Engineer: The target is a DUF1573 domain-containing protein from Chryseobacterium sp., possibly just one domain of it.

Target sequence: MEAPAAATQEEMVKEAQSNPLTTLALSESNFEFGKVKKGEHVQHVYEVTNTGKNPLIISQVKPGCGCTVPDYTHEPILPGQKGSITLKFDSSNFDGLVNKQAEVYANVEKAPIVITFSADVQPK

Starting nanobody sequence: QVQLVETGGGLVQPGGSLRLSCAASGFTFSKNNMGWARQVPGKGLEWVSYILSIGIAAYQDSVKGRFTISRDNAKSTVYLQMNSLKPEDTAVYYCATYYSSGDDDDGEESWGQGTQVTVSS

The predicted pose of the binder on its target:
């Protein structure tokens, strides 16, 4: 049996919005790691608050490259509650300035939401 | 047609327990998220608990540790076990799901008729 084709952005948005819509607030949408020694693994946690009236469900977080490993709150986030999205960056194959992003798919009107980070990868 | 039927409400003393059941039909139960919401007299509707099709659940802060949501996909039934009940839990409890047929339909919320829970000495 052939593996199914990878989901398009449109399909991922439709799946995310298969629940009643709500709203969210991020503590920040961009984070600067600053100088990072090559080979270091660094991470940042983006706090998410459900500011709407329906459960907030993060269906996936899709990084722009394999250098970034995401994790996130898998439980529904009820109104007024908080969750998190963590991005872990592996600097082993980079030199100098990098900018990376991840797409957050959730049941909000403007999905996906883009979060970003930057780093300046220094020689060991 | 989607049908949701709640049972298990009633009158109970503070500190008591009740188990609500919601029998569902008319959709693929195992693929849909389910929830319990309540209407407290004189207040708006609020979500009490929500459970994903894969079984991951969340709870309103005021009921954490006292209420447990569960689902039985074989019986197309979602449950709410309510322990350590308080007078402020008095409400009509509704079972709900968000259902879309998959066509141009944006989907719609489906709600049961509700079951009254009264916590009073």
């Amino acid at each position: 049996m052939e593996a199914p084709a990878a989901a398009t952005q449109e399909e991922m948005v439709k799946e995310a919005q298969s629940n009643p819509l709500t709203t969210l607030a991020l503590s920040e949408s961009n984070f600067e790691f600053g100088k990072v020694k090559k080979g270091e693994h660094v991470q940042h946690v983006y706090e998410v608050t459900n500011t709407g009236k329906n459960p907030l469900i993060i269906s996936q977080v899709k990084p722009g490259c394999g250098c970034t490993v995401p994790d996130y709150t898998h439980e529904p986030i009820l109104p007024g509650q908080k969750g998190s999205i963590t991005l872990k960056f592996d600097s082993s194959n980079f030199d100098g300035l990098v900018n990376k992003q991840a797409e957050v798919y959730a049941n909000v009107e403007k999905a996906p939401i883009v979060i970003t980070f930057s780093a300046d990868v220094q020689p060991k | 047609q989607v049908q949701l039927v709640e049972t298990g409400g009633g009158l109970v003393q503070p500190g008591g327990s009740l188990r609500l059941s919601c029998a569902a039909s008319g959709f693929t139960f195992s693929k849909n998220n389910m929830g319990w919401a309540r209407q407290v007299p004189g207040k708006g509707l609020e979500w009490v608990s929500y459970i994903l099709s894969i079984g991951i659940a969340a709870y309103q802060d005021s009921v954490k540790g006292r209420f447990t949501i569960s689902r039985d996909n074989a019986k197309s039934t979602v449950y709410l076990q309510m322990n350590s009940l308080k007078p402020e839990d008095t409400a009509v409890y509704y079972c709900a799901t968000y259902y879309s047929s998959g066509d141009d339909d944006d989907g719609e919320e489906s709600w049961g008729q509700g079951t009254q829970v009264t916590v009073s000495s």

Where do they meet?

Analyst: Mostly on target loops, around Asn19 and Pro20, Lys53 to Ile57, and His74 to Pro79, along with helical Ser18 and strand residue Gln81. The nanobody uses all three CDRs and some framework, and its numbering is sequential, without an antibody scheme. All the structures and outcomes here are computed, and none is measured.

Engineer: Is the Ile56Leu mutant predicted to bind less well than the starting design?

Analyst: No, better, and it becomes the baseline. Either side chain at this CDR2 position rests against the target's His74 and Glu75, while the binder's Tyr50 loses a hydrogen bond to target Asn19. The contacts don't explain the gain.

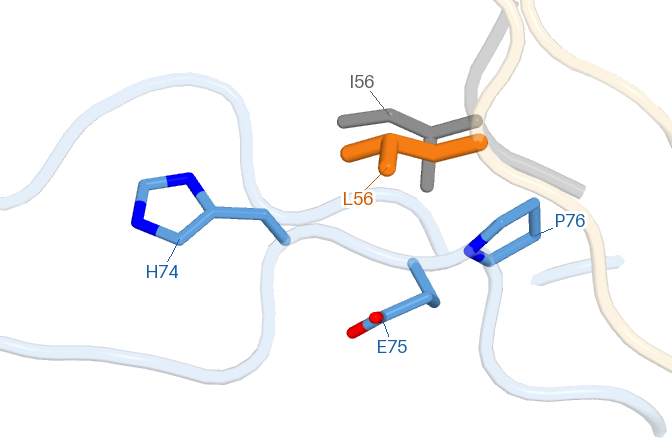
Ile56Leu beside target His74, Glu75 and Pro76, with the old side chain gray, the new one orange and target residues blue. Throughout, dashed lines are the polar contacts of just the one model drawn; a bond that most other predictions lack is treated as absent in the text.

Engineer: Up, down or flat: predicted binding after Tyr59Val/Tyr98Asp?

Analyst: Far down. In CDR2, Tyr59 makes a backbone hydrogen bond to target Gln81, and in CDR3, Tyr98 lies against target Ser18, Asn19 and Pro20. Neither replacement keeps a lasting contact, and the binder shifts. The loss can't be assigned to either change alone.

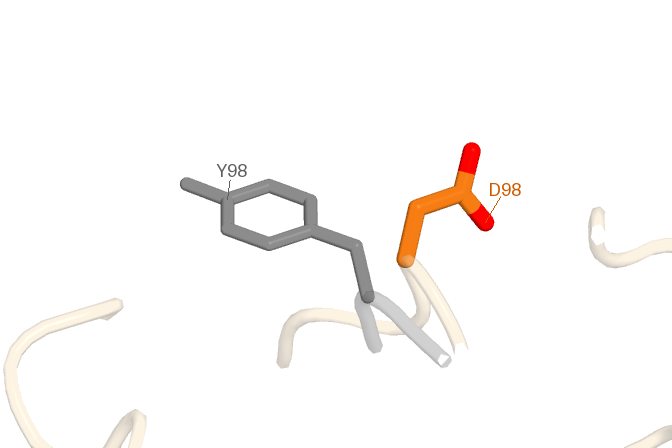
Tyr98Asp, with the old binder laid onto the new pose and no target residue close enough to draw.

Engineer: What does Asn33His do to predicted affinity?

Analyst: Leaves it about the same, so the baseline stays. Asn33, in CDR1, hydrogen-bonds to target Asn19, whereas histidine only grazes Asn19 and Ile57. That bond seems dispensable.

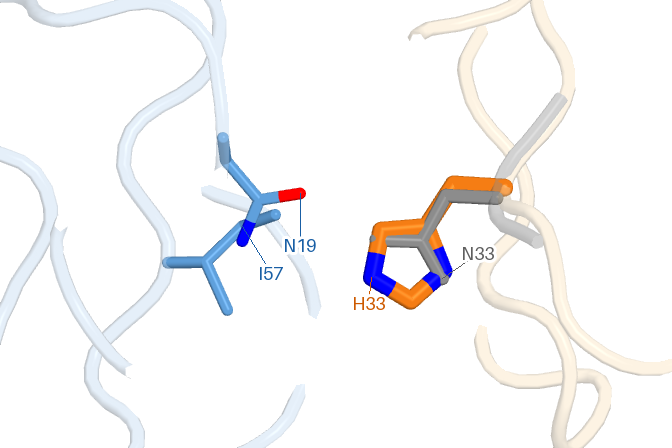
Asn33His near target Asn19 and Ile57.

Engineer: After Leu52Ile, does the modelled binder hold on more or less tightly?

Analyst: Less tightly, it seems. Leu52 in CDR2 reaches both Ile57 and Pro76 of the target, but isoleucine keeps only Pro76. Branching nearer the backbone may leave it poorly shaped to span that hydrophobic pair.

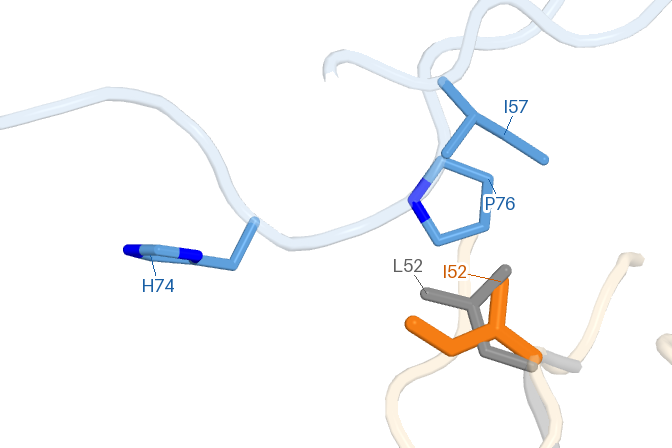
Leu52Ile among target Ile57, His74 and Pro76.

Engineer: Is Asn33His/Tyr98Asn expected to bind less well than the baseline?

Analyst: No, better, and both changes carry forward. His33 again gives up the bond to target Asn19. Asn98 trades tyrosine's broad contact with target Ser18, Asn19 and Pro20 for a hydrogen bond to Asn19, a natural pairing of amides. Since Asn33His alone is neutral, the gain probably comes from Asn98, perhaps only in combination with His33.

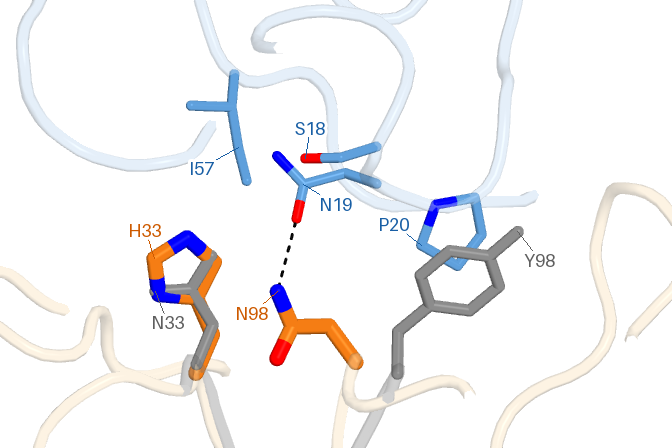
Tyr98Asn and Asn33His with target Ser18, Asn19, Pro20 and Ile57.

Engineer: Which way does predicted binding go after Leu56Thr?

Analyst: Sharply down. Leucine sits snugly against target His74 and Glu75, while threonine just brushes them and Pro76. Although those two residues are polar, their ring and carbon chain offer surface that a larger, nonpolar side chain presumably covers better.

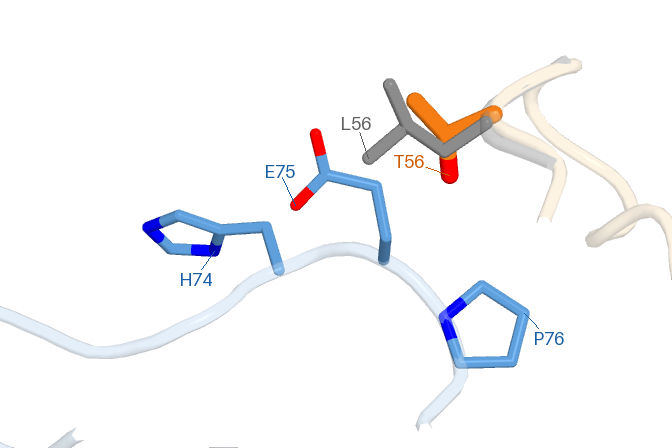
Leu56Thr beside target His74, Glu75 and Pro76.

Engineer: What does Tyr50Gln do to expected affinity?

Analyst: Reduces it greatly. Tyr50 in CDR2 lies against target Pro55 and Pro76. With glutamine there is no reliable placement of the binder, so its contacts can't be read. A polar amide is plausibly a poor partner for proline rings.

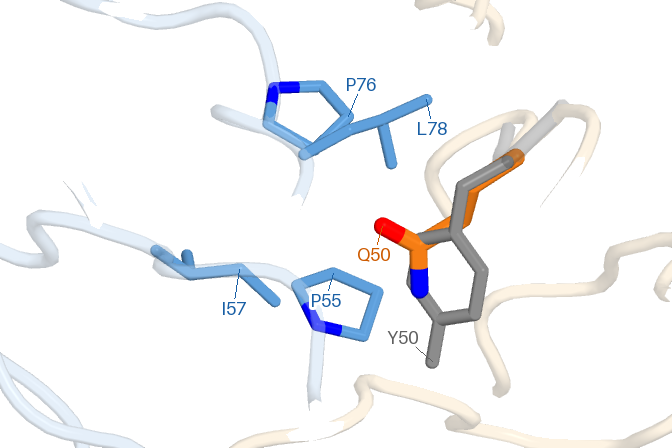
Tyr50Gln laid onto the earlier design's pose, with target Pro55, Ile57, Pro76 and Leu78.

Engineer: After Gly107Ala, is the predicted grip stronger or weaker?

Analyst: Apparently neither. Gly107 in CDR3 has no lasting contact, and alanine's methyl only skims the target from Gln17 to Pro20, presumably too lightly to matter. Glycine stays.

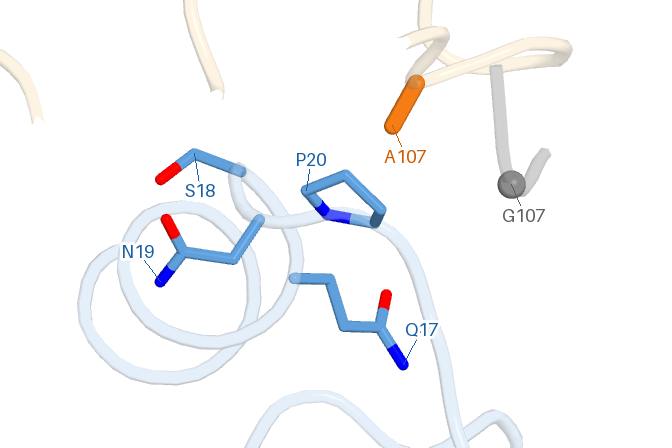
Gly107Ala near target Gln17, Ser18, Asn19 and Pro20, with the old binder laid onto the new pose.

Engineer: Does the Tyr50Phe mutant bind less well in the predictions?

Analyst: No, about as well, and the baseline is unchanged. Phenylalanine meets target Pro55 and Pro76 just as tyrosine does, suggesting that the hydroxyl contributes little.

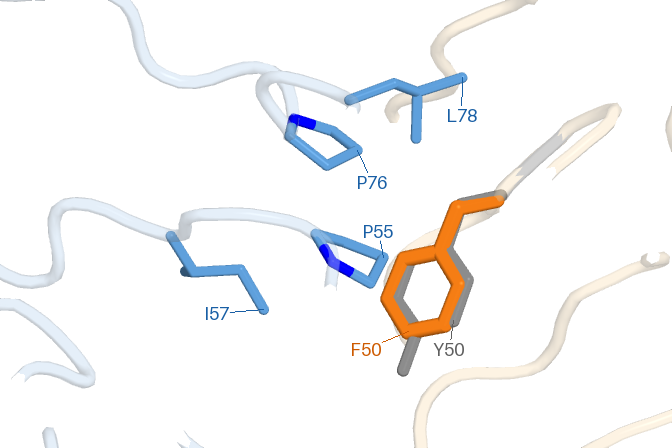
Tyr50Phe with target Pro55, Ile57, Pro76 and Leu78.

Engineer: Up, down or flat for computed binding after Glu109Tyr?

Analyst: Up, and this is the new baseline. Glu109 in CDR3 touches target Pro20 in the starting design, but by this stage has no persistent contact. Tyrosine settles against Pro20 and Asn54. Its flat ring likely suits the proline and amide surfaces better than a charged carboxylate does.

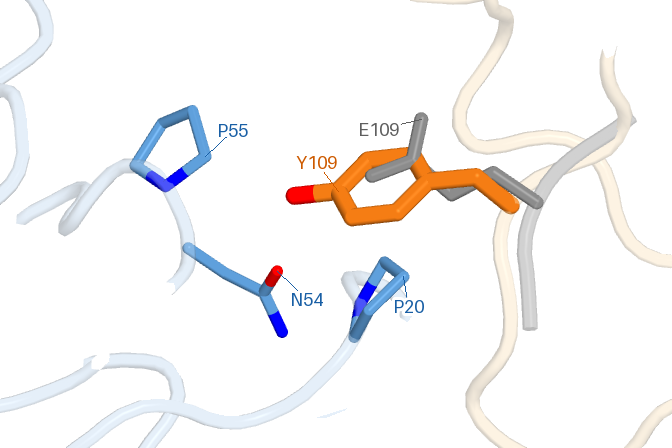
Glu109Tyr with target Pro20, Asn54 and Pro55.

Engineer: What is the predicted effect of Tyr50Met on affinity?

Analyst: Little or none, so tyrosine stays. Methionine keeps the contacts with target Pro55 and Pro76, and the binder's Tyr109 now reaches Pro55 too. Taken with phenylalanine and glutamine, this suggests position 50 needs hydrophobic bulk, aromatic or otherwise.

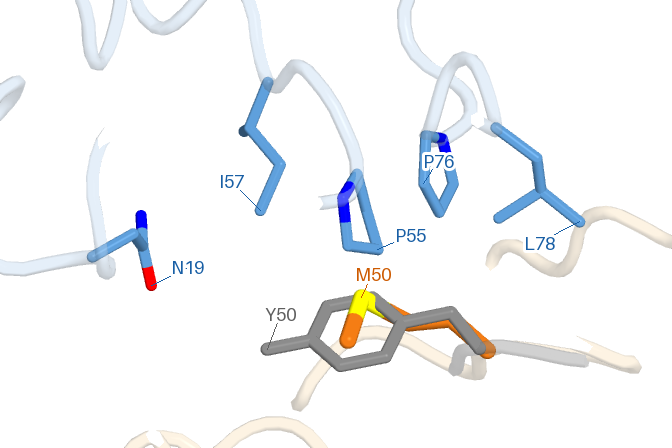
Tyr50Met with target Asn19, Pro55, Ile57, Pro76 and Leu78.

Engineer: After Gly107Phe, is binding expected to be tighter or looser?

Analyst: It looks unchanged, and the change isn't kept. Glycine here only grazes target Pro20, whereas phenylalanine lies along Gln17, Ser18, Asn19 and Pro20. The added contact doesn't explain a flat result, though this largely polar stretch may offer little reward for covering it.

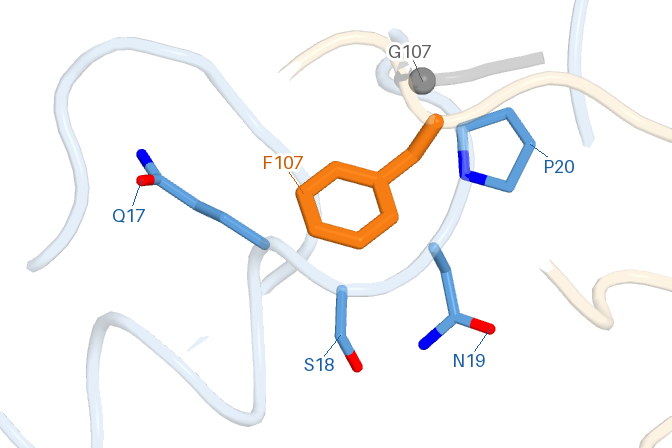
Gly107Phe along target Gln17, Ser18, Asn19 and Pro20.

Engineer: Is the reversion Leu56Ile predicted to bind less well than the baseline?

Analyst: No, about as well, and leucine stays. Both contact target His74 and Glu75, and the binder's Asn98 gains some packing against target Asn19. Leucine's earlier advantage seems to depend on the surrounding sequence.

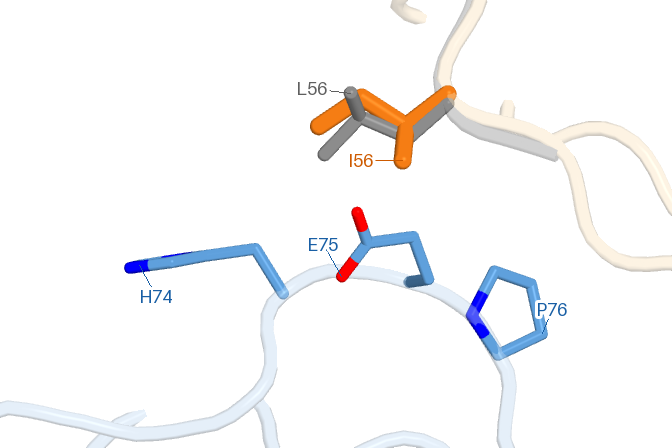
Leu56Ile beside target His74, Glu75 and Pro76.

Engineer: Does predicted binding rise, fall or hold after Ala57Thr/Tyr109Ala?

Analyst: It falls a long way. At the binder's position 57, in CDR2, alanine and threonine alike only skim target Glu75 and Pro76. Ala109 loses target Asn54 and scarcely reaches Pro20. That points toward the missing ring, but this mutant can't separate the changes.

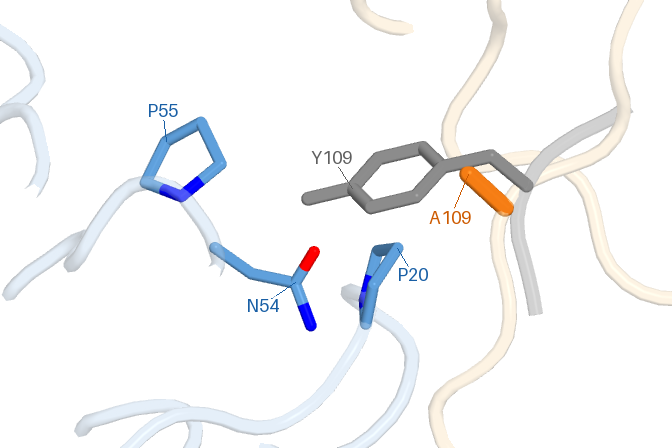
Tyr109Ala with target Pro20, Asn54 and Pro55.

Engineer: What does Tyr109Phe do to modelled affinity?

Analyst: Leaves it about where it is, so the baseline holds. Phenylalanine keeps target Pro20 and Asn54 and adds Pro55. The ring appears to do the work without the hydroxyl.

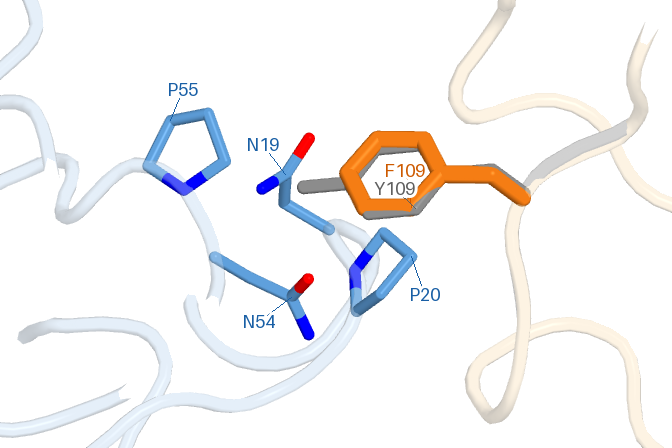
Tyr109Phe with target Asn19, Pro20, Asn54 and Pro55.

Engineer: After His33Asn/Leu52Ile, is the predicted hold firmer or weaker?

Analyst: Apparently neither, and neither change is kept. Asn33 regains its hydrogen bond to target Asn19, and the binder's Asn98 also nestles against that residue, while Ile52 again loses target Ile57. Gains around Asn19 may offset the loss, or Leu52 may matter less in this baseline.

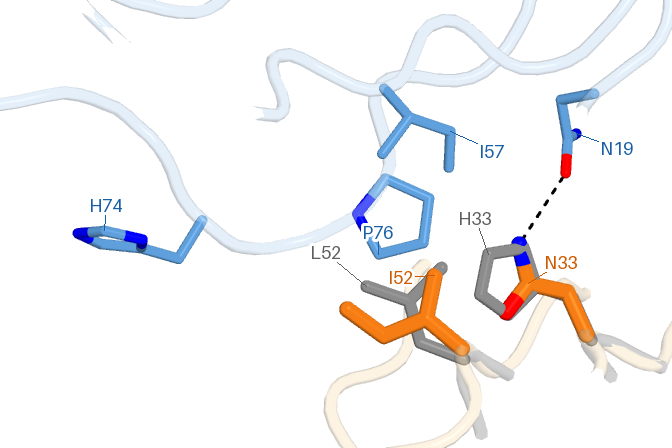
Leu52Ile and His33Asn with target Asn19, Ile57, His74 and Pro76.

Engineer: Is Tyr109Ala alone predicted to bind less well than the baseline?

Analyst: Yes, far less well. Tyrosine's contact with target Pro20 and Asn54 shrinks to a faint touch on Pro20. Removing the ring is therefore enough for a large loss without Ala57Thr, probably because a methyl cannot cover that patch.

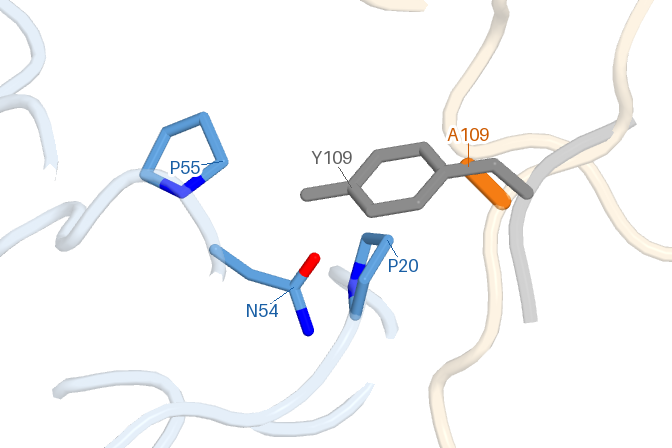
Tyr109Ala as a single change, with target Pro20, Asn54 and Pro55.

Engineer: Which design comes out best overall?

Analyst: The one carrying Asn33His/Ile56Leu/Tyr98Asn/Glu109Tyr. It is predicted to bind far better than the start, and its interface is modelled with confidence.

Final sequence: QVQLVETGGGLVQPGGSLRLSCAASGFTFSKNHMGWARQVPGKGLEWVSYILSIGLAAYQDSVKGRFTISRDNAKSTVYLQMNSLKPEDTAVYYCATNYSSGDDDDGEYSWGQGTQVTVSS

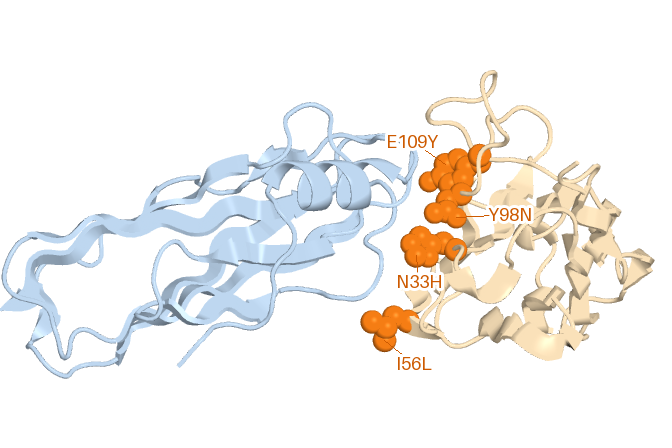
The whole final complex, with the target pale blue, the binder pale orange and side chains that differ from the start as orange spheres.

Engineer: So what does this target want from a binder?

Analyst: The predictions favor hydrophobic cover for its proline-rich loops. Binder position 50 takes tyrosine, phenylalanine or methionine against target Pro55 and Pro76. Leucine at 52 spans target Ile57 and Pro76, and leucine or isoleucine at 56 covers His74 and Glu75. Position 109 does best with an aromatic ring against target Pro20 and Asn54. Asparagine at 98, tested alongside His33, supplies a hydrogen bond to target Asn19.

The binder's Trp47 also hydrogen-bonds to the backbone of target Lys53 and contacts Pro55 and Pro79. Its Ala58 meets target Pro76 and Leu78, and its Tyr59 backbone and Asp61 bond to Gln81. None of these four is varied alone, so their importance is inferred from the structure. Positions 33 and 107 look tolerant of the changes tried.

The predictions disfavor glutamine at 50, threonine at 56, alanine at 109 and the Tyr59Val/Tyr98Asp pair, and less consistently isoleucine at 52.